# A minibinder against a CdiI immunity protein domain

The surface covered by the binder was a largely helical patch near the amino terminus of a CdiI immunity protein domain-containing protein from Burkholderiaceae, where nonpolar side chains lay among serines and charged residues. All structures and effects on binding described here came from computation, not experiment.

Target sequence: MPSNHYSQMSLVFRAYFGEDFDLFGGTIPEIVSSYKRDSPREYHHQLIKEIISFMNEHPMDLDDAFKMDYGASFNPKLWGHTTASFLDELKRLLSE

Starting binder, 88 residues: SSKEEAKRSFKKLQRIVKAAKYVPDEEIRKEILKLVVKNIIEIFRKNGFTPEILEVLGKNEVIELLEKIKKIINSKEADILLELVKEV

The predicted pose of the binder on its target:
Amino acid sequence: MPSNHYSQMSLVFRAYFGEDFDLFGGTIPEIVSSYKRDSPREYHHQLIKEIISFMNEHPMDLDDAFKMDYGASFNPKLWGHTTASFLDELKRLLSE
Amino acid sequence: SSKEEAKRSFKKLQRIVKAAKYVPDEEIRKEILKLVVKNIIEIFRKNGFTPEILEVLGKNEVIELLEKIKKIINSKEADILLELVKEV
């Protein structure tokens, strides 16, 4: 599965959860709220679909696949999460 | 303060443009950058297009950001804004 299908994940994990994440918020819910305010609802739905697809495509290698694509700028462990729990939390916050 | 909020908003847009080059879908990347141009204009609409606001944001930083955007999208709004900023 080519990684070029994950445009919203790329935006979120390289800008919103990047090295300057504190511009967007101090907590995961605050940062997600910033993304939701900046983005049309279509992007929220697109991001949810991307997360589901990414997790389904990587049932046995989720951590390695996520690290390969986004690991240079973002590490879920520093936020108290596994990759899976972080992506589940994002889906929940985006659906609220 | 209004000036602090303008600076923070501009910094957010700089980070979004930096990340946009890694967005794989060309059409989504272009739409993100079109939204950035609209948001830059909104900063000026809210705070005024003045030498004082350009000093707060950094005139060279505004020019650089618009130049990066122009490499990816054709935007008459970005072109006009860049010319106006250079004249200040």
């Amino acid at each position: 599965m080519p990684s070029n299908h994950y445009s919203q994940m790329s935006l979120v994990f390289r800008a919103y959860f990047g090295e300057d994440f504190d511009l967007f918020g101090g907590t995961i819910p605050e940062i997600v709220s910033s993304y939701k305010r900046d983005s049309p609802r279509e992007y929220h739905h697109q991001l949810i679909k991307e997360i589901i697809s990414f997790m389904n495509e990587h049932p046995m290698d989720l951590d390695d696949a996520f690290k390969m694509d986004y690991g240079a700028s973002f590490n879920p462990k520093l936020w108290g999460h596994t990759t899976a729990s972080f992506l589940d939390e994002l889906k929940r916050l985006l659906s609220e | 303060s209004s000036k602090e909020e303008a600076k923070r908003s501009f910094k957010k847009l700089q980070r979004i443009v930096k990340a946009a080059k890694y967005v794989p879908d060309e059409e989504i990347r272009k739409e993100i950058l079109k939204l950035v141009v609209k948001n830059i204009i909104e900063i000026f609409r809210k705070n005024g297009f003045t030498p004082e606001i350009l000093e707060v944001l950094g005139k060279n930083e505004v020019i650089e950001l618009l130049e990066k955007i122009k490499k990816i999208i054709n935007s008459k709004e970005a072109d006009i804004l860049l010319e106006l900023v250079k004249e200040v």

The binder's first helix lay against target A15, Y16, D20, L23 and F24. The following loop crossed target S7, S10 and R14, and the second helix reached target L11. All mutations were made in the binder.

## 1. R15->N + Y22->D

The R15->N + Y22->D candidate was predicted to bind far less tightly than the starting design. Binder R15 had formed a salt bridge with target D20, while binder Y22 had rested against target R14. Losing the positive charge or the aromatic ring may have mattered, but the candidate could not be placed reliably on the target.

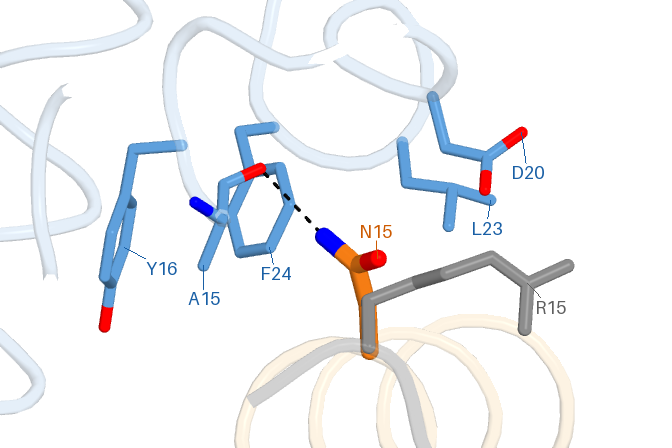
R15->N near target Y16, D20 and L23, with the old side chain gray, the new one orange and target residues blue. These views use one predicted model apiece and draw its polar contacts as dashes; the text follows the consensus of the predictions, so the two can differ.

## 2. V17->P + V23->Q + L33->A

In this binder, V17->P + V23->Q + L33->A greatly reduced predicted binding, and no dependable complex emerged. Of the three original residues, only V23 had made a steady contact, with target S7. Proline disrupts helical hydrogen bonding, so damage to the first helix was also plausible.

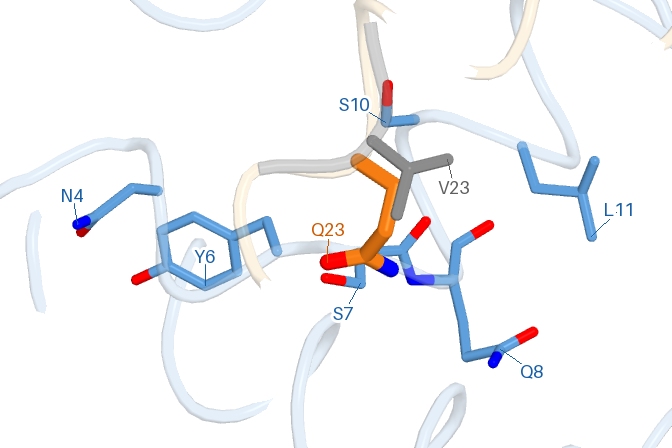
V23->Q, overlaid on the earlier design's pose, near target S7, S10 and L11.

## 3. S9->L + I16->K + I28->W

Comparing S9->L + I16->K + I28->W with the starting design gave the latter a large predicted advantage. Binder I16 had touched target Y16, and binder I28 target S7. A charge and a bulky ring may have fitted these sites poorly, although the new arrangement was uncertain.

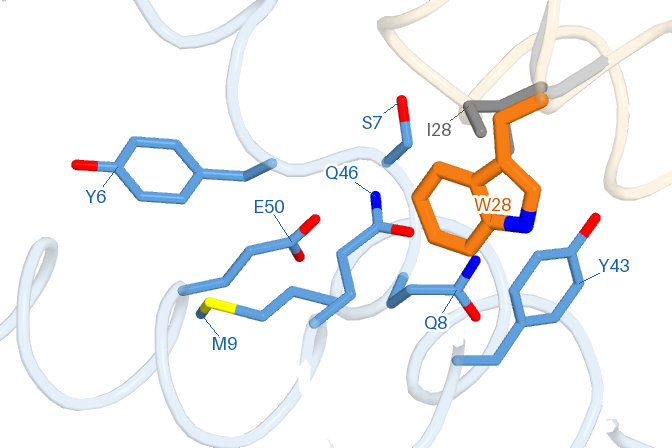
I28->W, overlaid on the earlier design's pose, near target S7, Q8 and Y43.

## 4. I28->S + L35->W

With I28->S + L35->W in place, modelled engagement of the target was far worse, and the binder's position was unresolved. Serine probably gave up the packing against target S7, while tryptophan added bulk where binder L35 had only grazed target P40 and Y43.

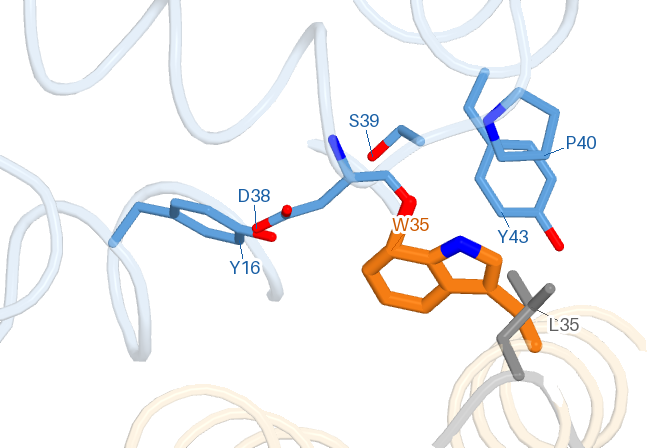
L35->W near target D38, P40 and Y43.

## 5. K18->T + D25->T

The computed effect of K18->T + D25->T was strongly unfavorable. Threonine could not reproduce the salt bridge from binder K18 to target E19. Binder D25 had hydrogen-bonded to target S7 through its backbone, so any harm there may have involved loop shape. No trustworthy complex was available to check this.

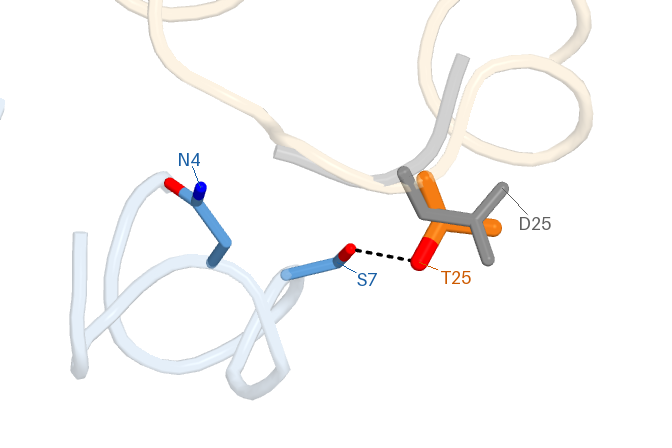
D25->T near target N4 and S7.

## 6. K11->R + E27->K

K11->R + E27->K was predicted to enhance affinity, and this candidate became the best design so far. Binder R11 lay against target L23, as lysine had, and neither residue at binder position 27 made a lasting contact. Arginine's broad, flat end might cover leucine better, but the contacts did not explain the gain.

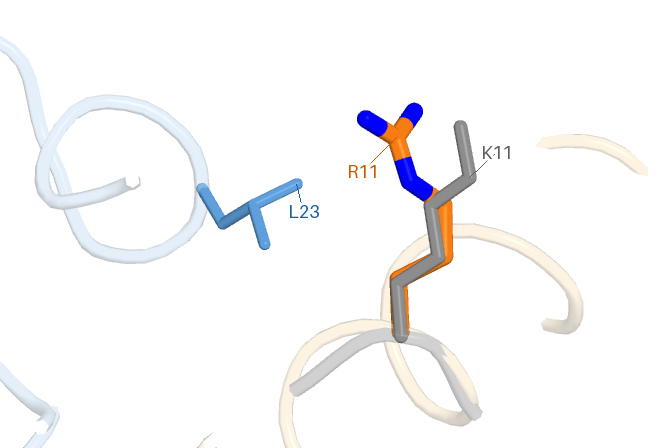
K11->R beside target L23.

## 7. R11->K + L33->S

The R11->K + L33->S candidate was predicted to bind less tightly than the best design so far. Lysine still touched target L23, and binder position 33 still had no steady partner, but the backbone hydrogen bond from binder Y22 to target S10 disappeared. Either the reversion or a serine-weakened second helix could have been responsible.

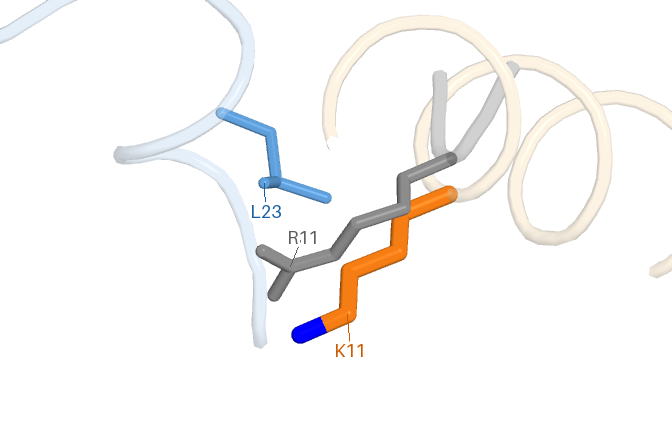
R11->K beside target L23.

## 8. I28->Y + I32->N

Introducing I28->Y + I32->N sharply reduced modelled binding and left no credible bound arrangement. Binder I28 had fitted against target S7 and Y43, and binder I32 against target L11. A larger ring and a polar amide probably made poor substitutes for these compact hydrophobic side chains.

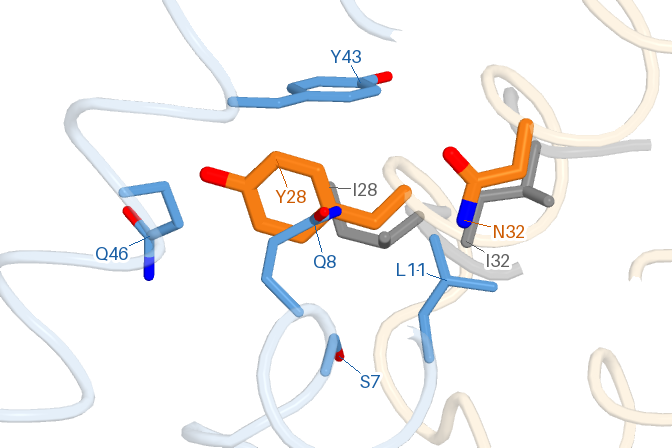
I28->Y + I32->N near target S7, L11 and Y43.

## 9. I16->L + E31->D

Against the best design so far, I16->L + E31->D held the predicted advantage, and both mutations were carried forward. Leucine preserved contact with target Y16 and F24. The shorter aspartate kept the hydrogen bond to target Y43 and also packed against that residue.

Binder V23 gained contact with target L11, binder L35 met target D38, and binder K27 hydrogen-bonded to target Y43, although binder I28 left target S7. These shifts suggested a better-seated second helix.

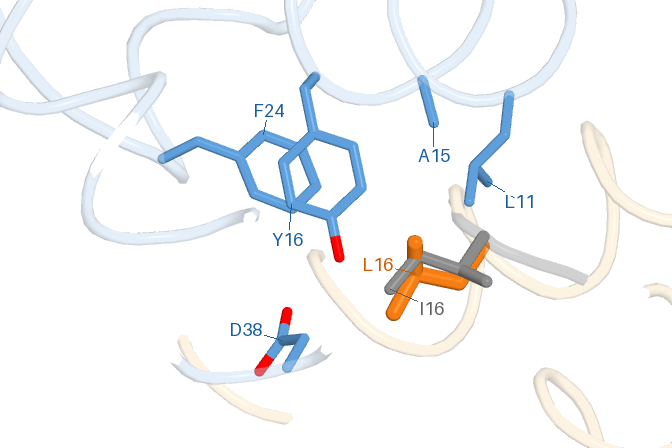
I16->L near target A15, Y16 and F24.

## 10. K12->W + P24->N

With K12->W + P24->N, the binder was predicted to engage the target far worse. Tryptophan touched target Y16 and F24 rather than L23 and F24, while asparagine only brushed target N4 and S7, where proline had packed. Binder R8 and R11 gained salt bridges, but binder R11 and R15 lost packing against target L23 and D20, respectively. The added charge pairs apparently could not offset a poorer fit.

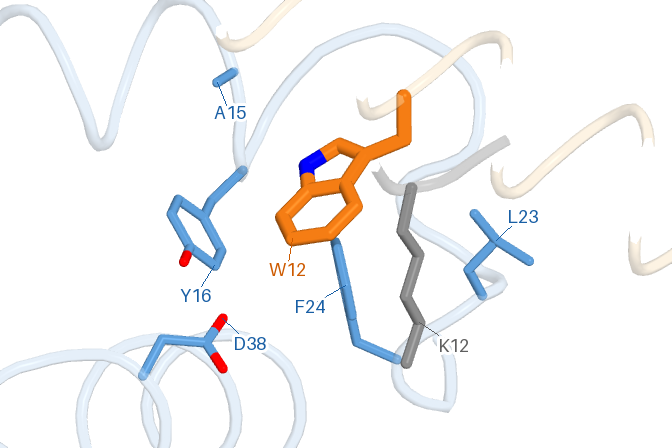
K12->W near target Y16, L23 and F24.

## 11. R15->H + K27->F + D31->G

The predicted effect of R15->H + K27->F + D31->G was highly unfavorable, with no reliable placement. Histidine, shorter and mostly neutral, was unlikely to sustain the salt bridge to target D20. The other mutations removed side chains that had hydrogen-bonded to target Y43, so both helices may have lost support.

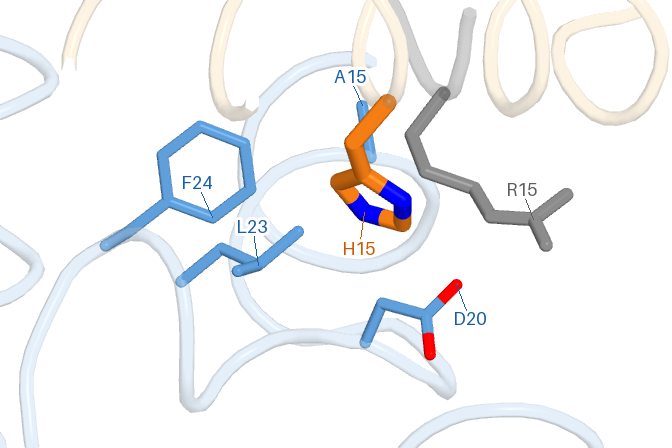
R15->H near target A15, D20 and L23.

## 12. R8->F + L16->G + A19->L

R8->F + L16->G + A19->L was computed to lower affinity greatly. Binder R8 had hydrogen-bonded to the backbone of target D22 and L23, which phenylalanine's ring cannot do. Glycine removed the side chain facing target Y16 and F24, and leucine may have crowded target R14 and A15. The complex was too uncertain to distinguish these explanations.

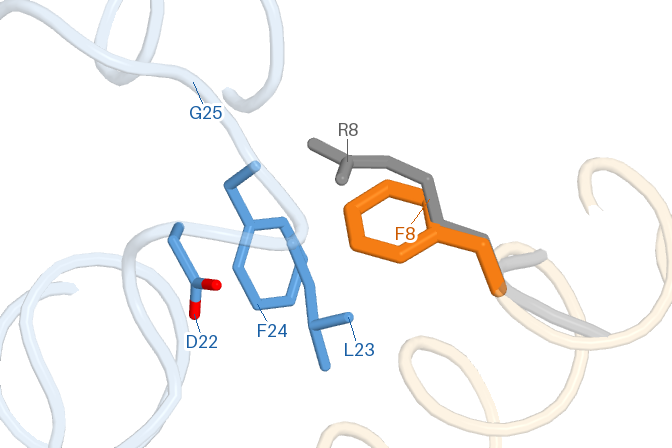
R8->F, overlaid on the earlier design's pose, near target D22, L23 and F24.

## 13. D31->E + F49->I

The D31->E + F49->I candidate was expected to bind much less tightly than the best design so far. Glutamate retained the hydrogen bond and packing with target Y43, but binder K27 lost its bond to that tyrosine, and binder L16 left target F24. The longer acid may have displaced the binder, although binder position 49, with no steady target contact, could have acted through the fold.

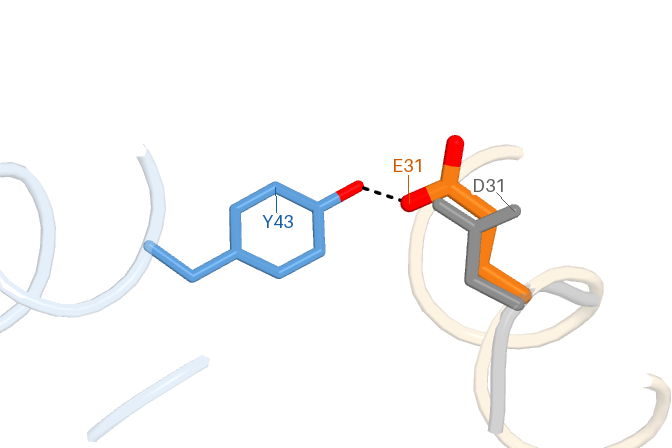
D31->E beside target Y43.

## 14. R11->K + L35->K

In this binder, R11->K + L35->K reduced predicted binding. Binder K11 still touched target L23, and binder K35 kept contact with target D38 while adding a hydrogen bond to its backbone. However, binder R8 lost its bond to the target D22 backbone, and binder D31 no longer packed against target Y43. Together with candidates 6 and 7, this suggested a preference for arginine at binder position 11.

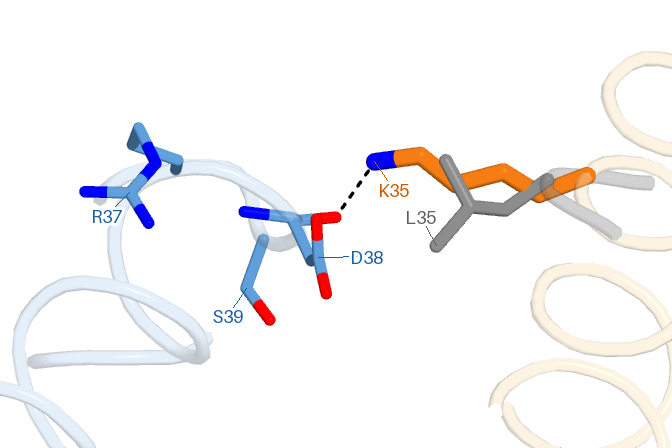
L35->K near target R37, D38 and S39.

## 15. D25->Y + D31->G

Set against D25->Y + D31->G, the best design so far kept a large computed advantage. The binder's aspartates had engaged target S7 and Y43, respectively. Tyrosine may have reshaped the loop, while glycine removed a hydrogen-bonding side chain and perhaps loosened the helix. The new contacts could not be established.

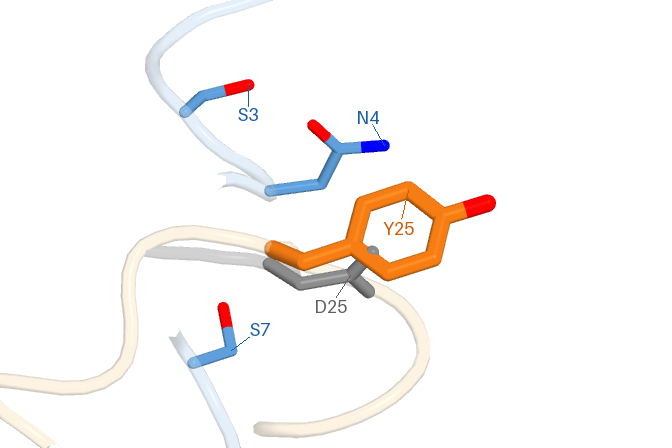
D25->Y near target S3, N4 and S7.

## 16. L16->I + R29->A + L35->K

With L16->I + R29->A + L35->K in place, predicted engagement improved, and all three mutations were retained. Binder I16 only skimmed target L11, A15 and Y16, binder position 29 still made no steady contact, and binder K35 lay against target D38 as leucine had.

Binder K12 gained packing against target Y16 and a hydrogen bond to target S34, despite approaching the positive target R37. This may have outweighed the hydrogen bonds lost by binder R8 and K27. Since L35->K also appeared in candidate 14, it did not ensure a gain.

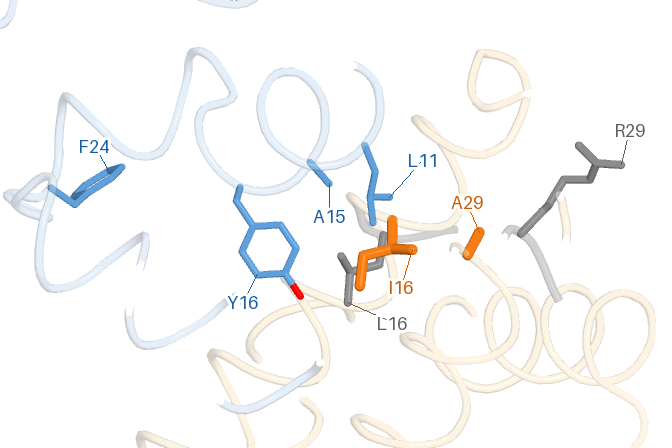
L16->I + R29->A, shown with target L11, A15, Y16 and F24.

## 17. R15->N + I16->W

The modelled effect of R15->N + I16->W was strongly unfavorable. Binder R15 had by then rested against target A15, whereas asparagine hydrogen-bonded to target D20. Tryptophan replaced isoleucine's light touch with contacts to target Y16 and D38. Binder K12 lost target Y16 and S34 and moved to target L23, suggesting that the large ring had displaced it.

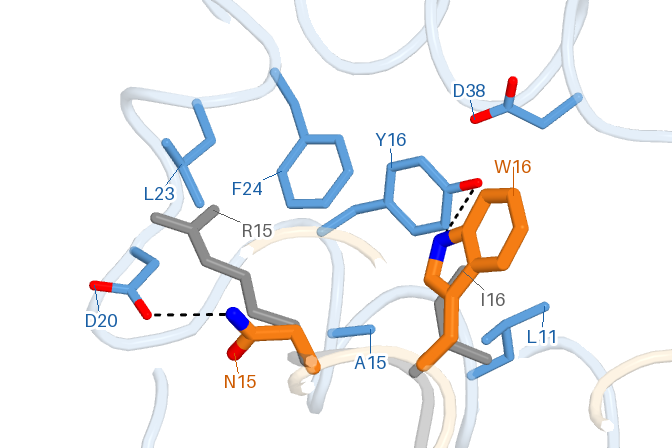
R15->N + I16->W near target A15, Y16, D20 and D38.

## 18. R15->E + D31->E + K35->L

R15->E + D31->E + K35->L was predicted to reduce affinity greatly. Binder E15 brought a negative charge close to target D20, probably causing repulsion. Binder E31 kept only its hydrogen bond to target Y43, and binder L35 touched target Y43 instead of D38. Binder K12 also lost its interactions with target Y16, S34 and D38.

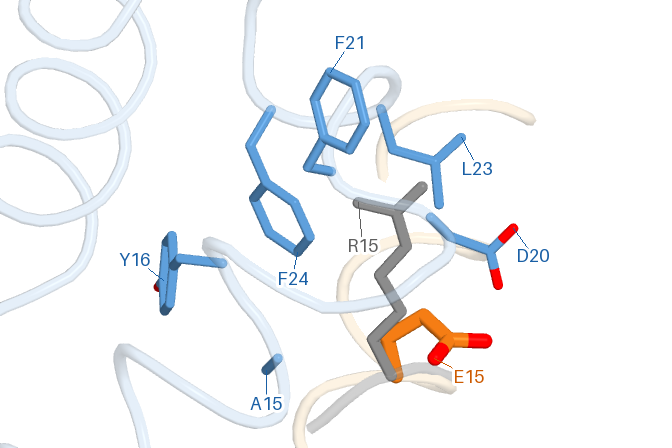
R15->E near target A15, D20 and F24.

## What the predictions favored

Candidate 16 was the best overall and was predicted to bind far better than the starting design. Its net mutations were K11->R + E27->K + R29->A + E31->D + L35->K.

Final binder: SSKEEAKRSFRKLQRIVKAAKYVPDEKIAKDILKKVVKNIIEIFRKNGFTPEILEVLGKNEVIELLEKIKKIINSKEADILLELVKEV

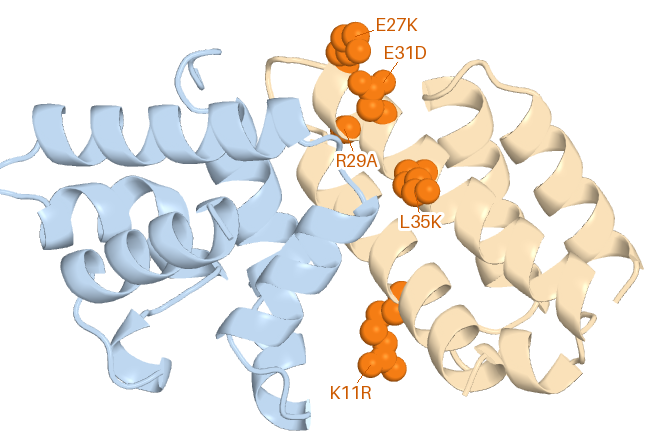
The final complex, with the target pale blue, the binder pale orange and side chains differing from the start as orange spheres.

Because mutations always came in groups, preferences at individual positions remained inferences. On the binder's first helix, the predictions favored long, positive side chains at positions 11, 12 and 15. Binder K12 combined packing against target Y16 with a hydrogen bond to target S34 and a salt bridge to target D38. Every candidate replacing binder R15 fared far worse, even after its salt bridge to target D20 had gone. Isoleucine or leucine suited binder position 16, and the small binder A19 fitted against target R14 and A15.

In the binder's loop, the predictions favored keeping the aromatic Y22, the compact V23 and P24, and D25. This segment provided close packing and backbone hydrogen bonds to target N4, S7 and S10. On the binder's second helix, they favored aliphatic I28, I32 and V36 across target Q8, L11, D38 and Y43, with a short acid at binder position 31 facing target Y43. Lysine was accommodated at binder position 35 beside target D38.

The predictions argued against an acid at binder position 15, charge or extremes of size at 16, large rings or small polar residues in place of the second helix's contacting isoleucines, and proline or glycine within the contacting helices.